# Designing a minibinder for a DUF3617 family protein

The target is a DUF3617 family protein from Bosea sp. BIWAKO-01.

Target sequence: MKHLLPAALLALGCQGAQAADRFEPGLWRSSALIDGKTERRTGPRCVTDKEAQTMNGSAASIRGALEASPDWKACSIRDVRADGDSVAFSAVCADAVTTSQTRYQPSSYSGTITVTQPGAPTMTMSIKGERVGSCP

Starting binder sequence: MEEEEENEEERLRRQREEEERELREIAEEMLKAWIREFLENNPGPDEERLRKLLKQFMTFMSNMIKFLRMHFRFFRPRRR

Computed backbone of the complex, before any changes:
Amino acid sequence: MKHLLPAALLALGCQGAQAADRFEPGLWRSSALIDGKTERRTGPRCVTDKEAQTMNGSAASIRGALEASPDWKACSIRDVRADGDSVAFSAVCADAVTTSQTRYQPSSYSGTITVTQPGAPTMTMSIKGERVGSCP
Amino acid sequence: MEEEEENEEERLRRQREEEERELREIAEEMLKAWIREFLENNPGPDEERLRKLLKQFMTFMSNMIKFLRMHFRFFRPRRR
């Protein structure tokens, strides 16, 4: 007990929890609520450790991932926030401003996506996710 | 071994195709609601409004799919 495991305890306690503090890898089922009344589901999907790390990163890391993606090259990314269990950002793509806000719990998340375009109705979609198991 | 890897690659490709269909269905439901509300707020013959609606539809669909991918992180990296 005197010298056997001091470093091992420190390493295990510090390193193991950091990668899953917001979005835990695993098998996730998600849904969207459209217009407050129509629900569509997607999944279940295996979210790997690498995929979860993107959403578990800092605001700078999330912004970097968005800007590096070819899908987002035509957009201007704005207002990225990643505070504890919340992630939010906006993107300006053509004449549309889209904003998302998501709150994470250990085995679930919920959030909204809002699209605003000049001269068009503002539309908001609710999203939810729930971890239903380990990946196979 | 190469045969097992190609089976896994084909399985992953089919998963991506199904995921794309699911995300498109979500975006299409939002589009139906958007069109309904747009037409209620813009009555009458309005060709410029219809052209704007079509352009905005393309942007709306693209944005919805991007955000759904970002939040769900269901896609594998592209492979050639």
């Amino acid at each position: 007990m005197k010298h056997l495991l001091p470093a091992a305890l420190l390493a295990l306690g510090c390193q193991g929890a950091q990668a899953a503090d917001r979005f835990e890898p695993g098998l996730w089922r998600s849904s969207a609520l459209i217009d407050g009344k129509t629900e569509r589901r997607t999944g279940p999907r295996c979210v790997t450790d690498k995929e979860a790390q993107t959403m578990n990163g800092s605001a700078a890391s999330i912004r970097g991932a968005l800007e590096a993606s070819p899908d987002w090259k035509a957009c201007s990314i704005r207002d990225v926030r990643a505070d504890g269990d919340s992630v939010a950002f906006s993107a300006v793509c053509a004449d549309a401003v889209t904003t998302s806000q998501t709150r994470y719990q250990p085995s679930s998340y919920s959030g909204t996506i809002t699209v605003t375009q000049p001269g068009a109705p503002t539309m908001t979609m609710s999203i939810k996710g729930e971890r239903v198991g380990s990946c196979p | 071994m190469e045969e097992e890897e190609e089976n896994e690659e084909e399985r992953l490709r089919r998963q991506r195709e199904e995921e794309e269909r699911e995300l498109r269905e979500i975006a299409e439901e939002m589009l139906k609601a958007w069109i309904r509300e747009f037409l209620e707020n813009n009555p009458g013959p309005d060709e410029e409004r219809l052209r704007k609606l079509l352009k905005q539809f393309m942007t709306f669909m693209s944005n919805m799919i991007k955000f759904l991918r970002m939040h769900f992180r269901f896609f594998r990296p592209r492979r050639r």

All structures and binding effects here are computed predictions, not laboratory measurements.

## M30→Y + F67→W

What verdict would you give M30→Y + F67→W for binding the target?

Unfavourable; predicted binding goes down, so the starting binder remains the working design. Its M30, in helix 1, rests on target I34, M123 and M125, while F67, in helix 2, nestles among target residues including W72, F89 and I113. Larger rings may crowd these sites, but the variant has no reliable pose, and neither mutation can be singled out.

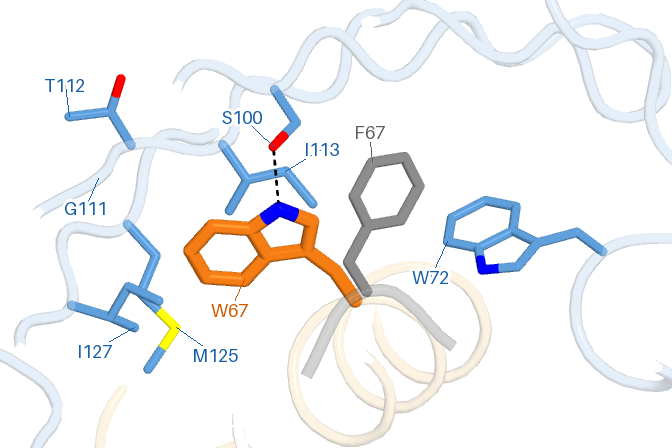
F67→W beside target W72, S100 and I113, with the old side chain gray, the new one orange and target residues blue. These views use one predicted model apiece and draw its polar contacts as dashes; the discussion ignores those that don't recur across predictions.

## N63→K + L68→Y

Is N63→K + L68→Y tolerated without loss of affinity?

No, predicted affinity is lost, and the pair is dropped. In binder helix 2, N63 touches target C93 and hydrogen-bonds to T98, and L68 lies against target M125. A long, charged lysine or a bulky tyrosine could disturb these contacts, though the modelled placement is too uncertain to tell.

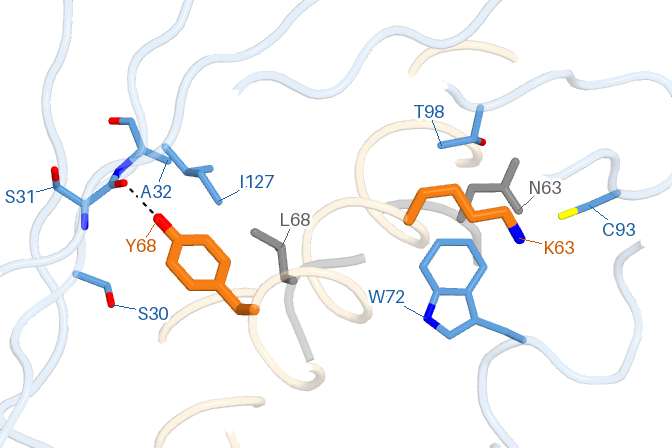
N63→K + L68→Y with target C93, T98, A32 and I127.

## M30→A

If M30→A were made, would binding to the target suffer?

No, it is predicted to hold roughly steady, and the working design stays unchanged. Alanine keeps the contact with target I34 but cannot reach M123 or M125. Elsewhere, binder H71 loses its hydrogen bond to target T102. Methionine's long hydrophobic side chain appears dispensable here.

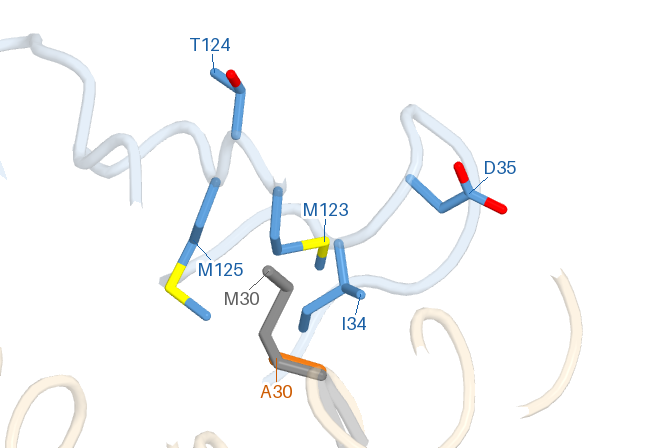
M30→A near target I34, M123 and M125.

## F74→N

True or false: relative to the working design, F74→N would favour binding to the target.

False; predicted binding is essentially unaffected, and the mutation is not kept. F74, in the binder loop after helix 2, only grazes target R45 and E51. Asparagine hydrogen-bonds to R45, and binder Q56 gains a hydrogen bond to target D95. These bonds may add little because polar groups give up bonds to water to form them.

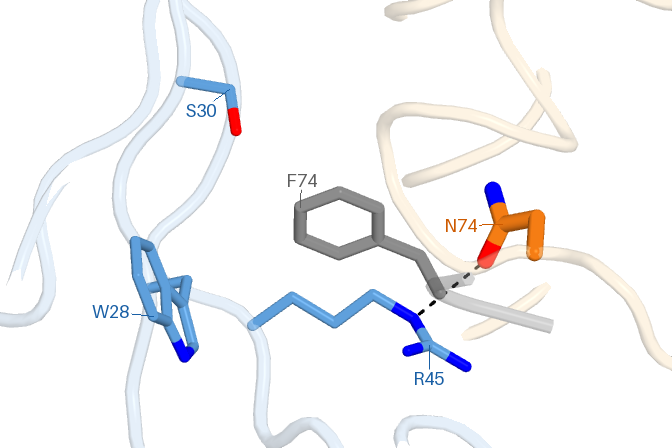
F74→N with target W28, S30 and R45.

## L68→F

What verdict would you give L68→F for binding the target?

Unfavourable; computed binding falls, so leucine stays. Phenylalanine is also hydrophobic, yet the variant cannot be placed with confidence. The space beside target M125 may suit a branched aliphatic side chain better than a rigid ring, which would also fit the earlier result involving L68→Y.

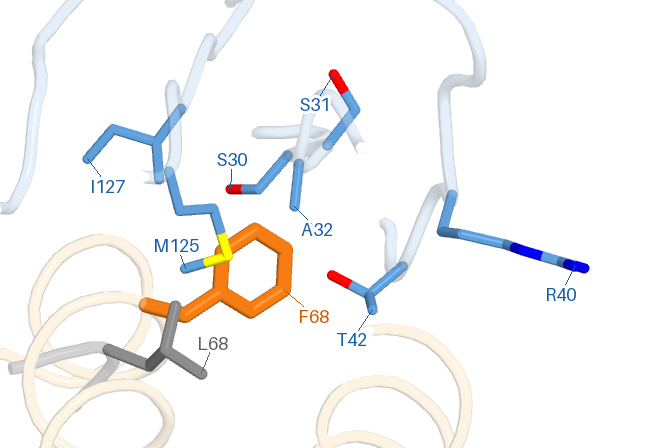
L68→F among target A32, T42, M125 and I127.

## I26→V + F67→I

Is I26→V + F67→I tolerated without loss of affinity?

No, modelled affinity drops, and both mutations are discarded. Binder I26, in helix 1, sits against target A32, R40 and M125, and F67 fills a largely hydrophobic pocket. Both replacements are smaller and could leave gaps, but the pose is unreliable and their effects cannot be separated.

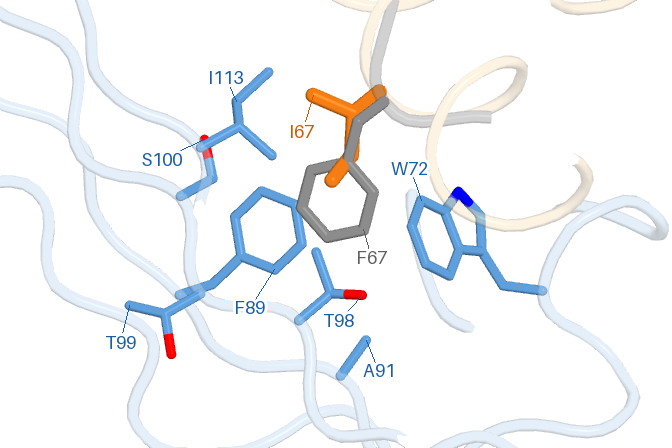
F67→I with target W72, F89, A91 and I113.

## I26→Y + W34→I

If I26→Y + W34→I were made, would binding to the target suffer?

Yes, it is predicted to suffer, so neither is adopted. Binder W34, in helix 1, covers target A120, P121 and M123 and hydrogen-bonds to the P121 backbone. Isoleucine cannot make that bond, and tyrosine may be too large for the space I26 occupies. With no trustworthy pose, the cause remains open.

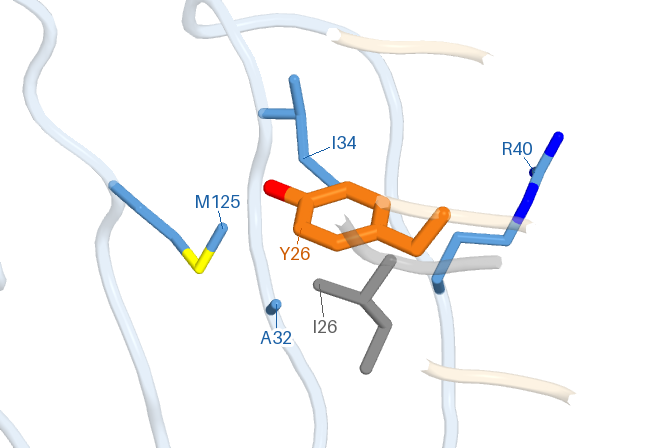
I26→Y near target A32, R40 and M125, with the variant laid onto the earlier design's pose.

## I26→G + R69→Y

True or false: relative to the working design, I26→G + R69→Y would favour binding to the target.

False; predicted binding falls sharply, and the pair is rejected. Glycine removes the side chain that meets target A32, R40 and M125, and it tends to destabilise helices. Tyrosine cannot replace the salt bridge from binder R69, in helix 2, to target D71. Either could contribute, as no dependable pose emerges.

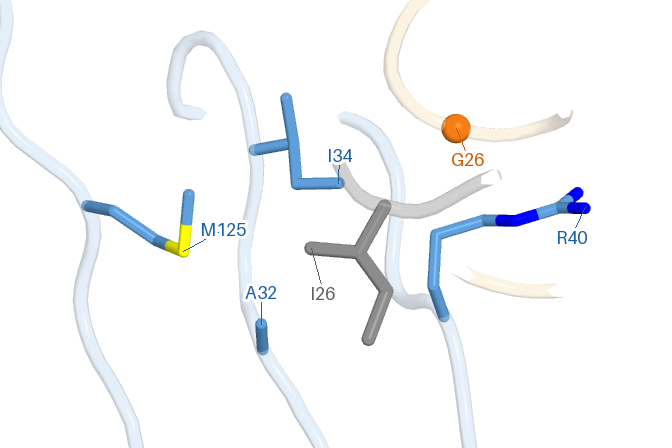
I26→G beside target A32, I34, R40 and M125.

## E29→F + R76→K

What verdict would you give E29→F + R76→K for binding the target?

Strongly unfavourable; computed binding drops steeply, and the working design stands. Binder E29, in helix 1, touches target I34 and forms a salt bridge with R40, while the binder's loop residue R76 merely brushes target E51. Losing the salt bridge is a plausible cause, since lysine preserves the charge at 76, but the mutations are not tested separately and the pose is uncertain.

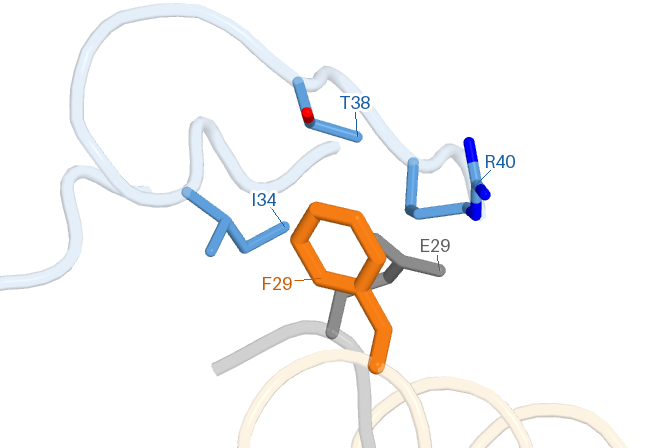
E29→F near target I34, T38 and R40, with the variant overlaid on the earlier design's pose.

## M70→I + F72→K

Is M70→I + F72→K tolerated without loss of affinity?

No, predicted affinity declines, and both are left behind. In binder helix 2, M70 reaches target M55 and F89, and F72 lies against target S30, T42, Y109 and I127. Isoleucine has less reach, and lysine puts a charge where a ring was packed. Either might be costly, though the variant's placement is unresolved.

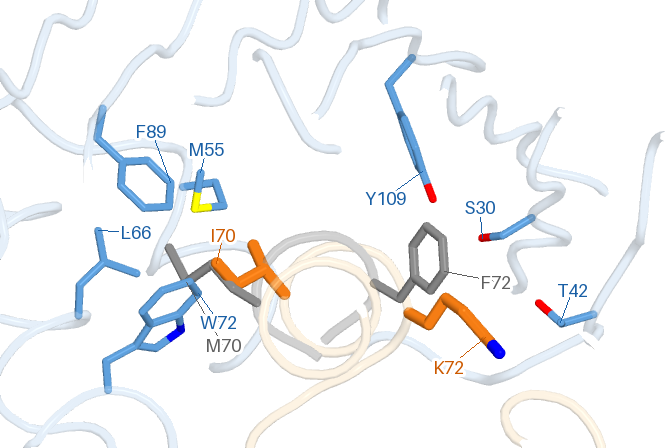
M70→I + F72→K with target M55, F89, Y109 and T42.

## E37→A

If E37→A were made, would binding to the target suffer?

No, it is expected to stay about level, and the mutation is not retained. Alanine at this helix 1 position still touches target P121, suggesting that the contact needs no charge. Elsewhere, binder E22 loses its hydrogen bond to target T42, binder R69 loses its salt bridge, and binder R36 nears the like-charged target K37. The contacts do not explain why these changes cost so little.

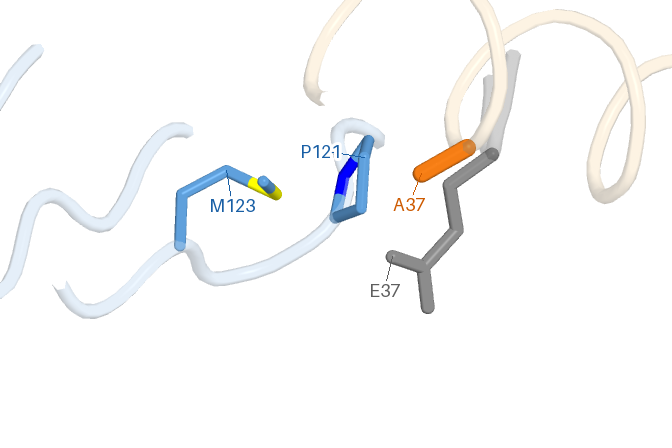
E37→A beside target P121 and M123.

## H71→T

True or false: relative to the working design, H71→T would favour binding to the target.

False; modelled binding barely moves, so histidine stays. Binder H71, in helix 2, hydrogen-bonds to target S100 and T102 and touches I113 and I127. The shorter threonine keeps only the I127 contact, and binder N63 also loses its bond to target T98. These hydrogen bonds seem to offer little net benefit.

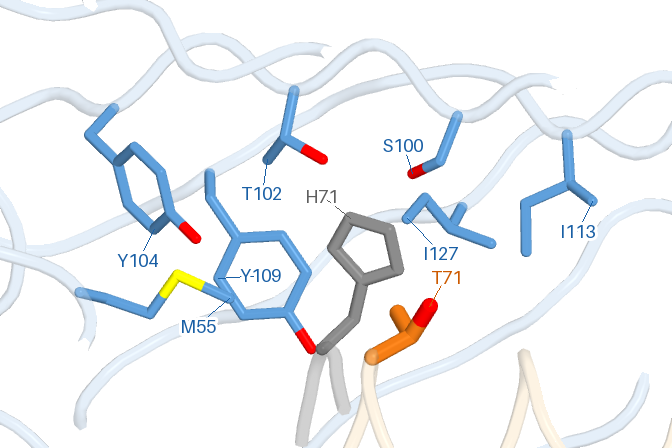
H71→T with target S100, T102, I113 and I127.

## M64→H

What verdict would you give M64→H for binding the target?

Unfavourable; predicted binding weakens, and methionine is kept. Binder M64, in helix 2, lies on target I113 and M125. This greasy surface probably suits a flexible, nonpolar chain better than a polar ring, although no convincing pose is available to confirm it.

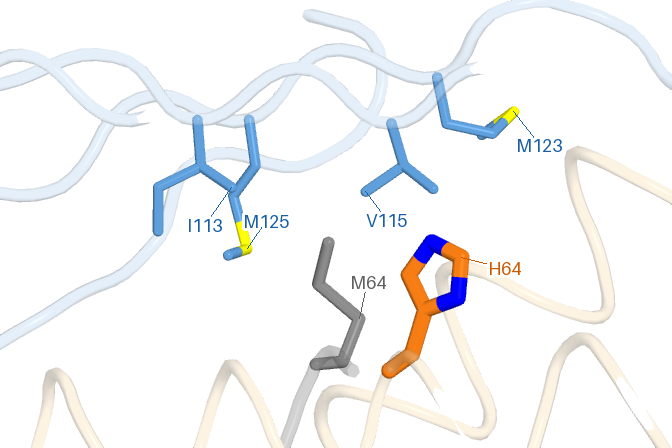
M64→H among target I113, V115, M123 and M125.

## M30→A + F74→S

Is M30→A + F74→S tolerated without loss of affinity?

Yes, and predicted affinity even improves, making this the working design. Binder A30 only skims target I34, M123 and M125, and S74 makes no lasting contact. Binder Q56 gains a hydrogen bond to target D95, but it also does so in the neutral F74→N variant, so the contacts do not explain the gain. M30→A alone is neutral, which points to the serine or to the combination.

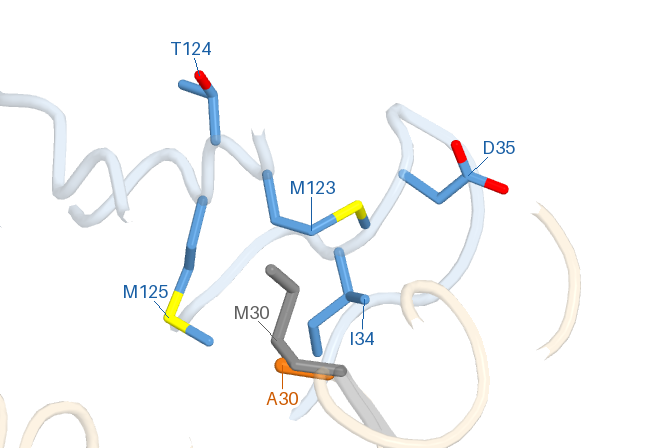
M30→A next to target I34, M123 and M125.

## W34→L

If W34→L were made, would binding to the target suffer?

No, computed binding actually improves, and leucine joins the working design. It keeps tryptophan's contacts with target P121 and M123 while giving up A120. A compact hydrophobic side chain may sit more comfortably against this target loop, and leucine favours helices. The earlier W34→I says little about size, because it comes paired with I26→Y.

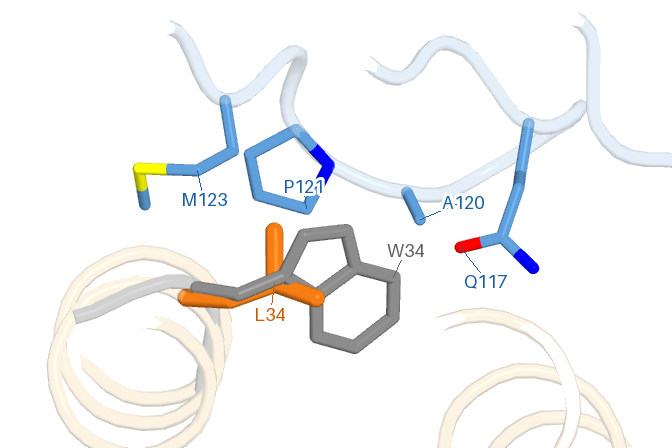
W34→L with target A120, P121 and M123.

## L53→M + K66→L

True or false: relative to the working design, L53→M + K66→L would favour binding to the target.

True; predicted binding rises, and both helix 2 mutations are carried forward. Binder position 53 has no persistent target contact before or after. Binder K66 touches target W72, and its leucine replacement touches both W72 and D71, plausibly giving the tryptophan a better nonpolar partner. Binder E22 also gains a hydrogen bond to the target G43 backbone, and binder F38 reaches target A120. Neither mutation can take sole credit.

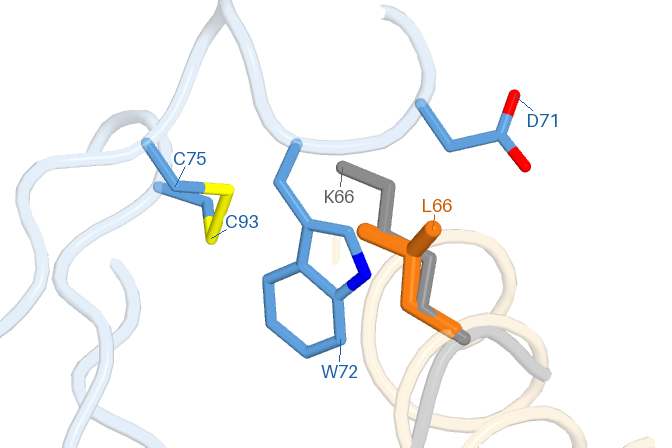
K66→L beside target D71, W72, C75 and C93.

## The final design

The best design carries M30→A + W34→L + L53→M + K66→L + F74→S. It is predicted to bind far better than the starting binder, with a confidently modelled interface.

Final binder sequence: MEEEEENEEERLRRQREEEERELREIAEEALKALIREFLENNPGPDEERLRKMLKQFMTFMSNMILFLRMHFRSFRPRRR

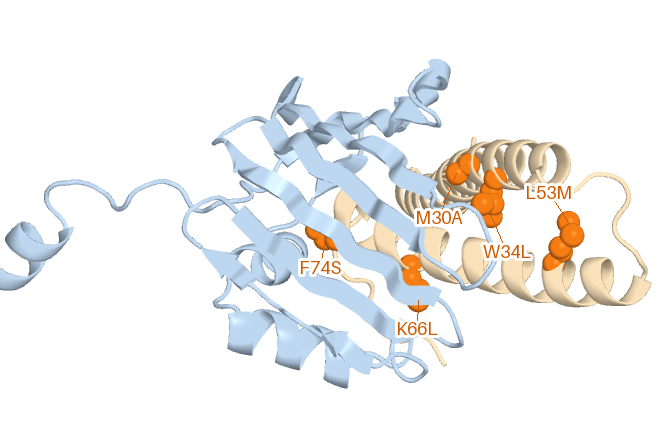
The whole final complex, with the target pale blue, the binder pale orange and side chains that differ from the start as orange spheres.

## What does this target want from a binder?

The predictions favour a hydrophobic face on binder helix 2. The clearest evidence is for M64 and L68, near target M125, where histidine and phenylalanine respectively weaken modelled binding. Paired mutations also support keeping binder F67 in the pocket lined by target W72, F89 and I113, binder M70 against target M55 and F89, and binder F72 against target Y109 and I127. Leucine at binder 66 appears to suit target W72.

On helix 1, the predictions favour leucine over tryptophan at 34, facing target P121 and M123. Less directly, they support isoleucine at 26 and an acidic residue at 29 to pair with target R40. Binder positions 30, 37 and 71 each accept smaller side chains, and loop position 74 accepts a small polar one.

The changes to avoid are extra bulk at 68, a polar ring at 64 and, more tentatively, resizing 26 or 67 or charging 72. The largest predicted losses come from pairs that remove a salt-bridging residue, E29 or R69, although neither removal is tested alone.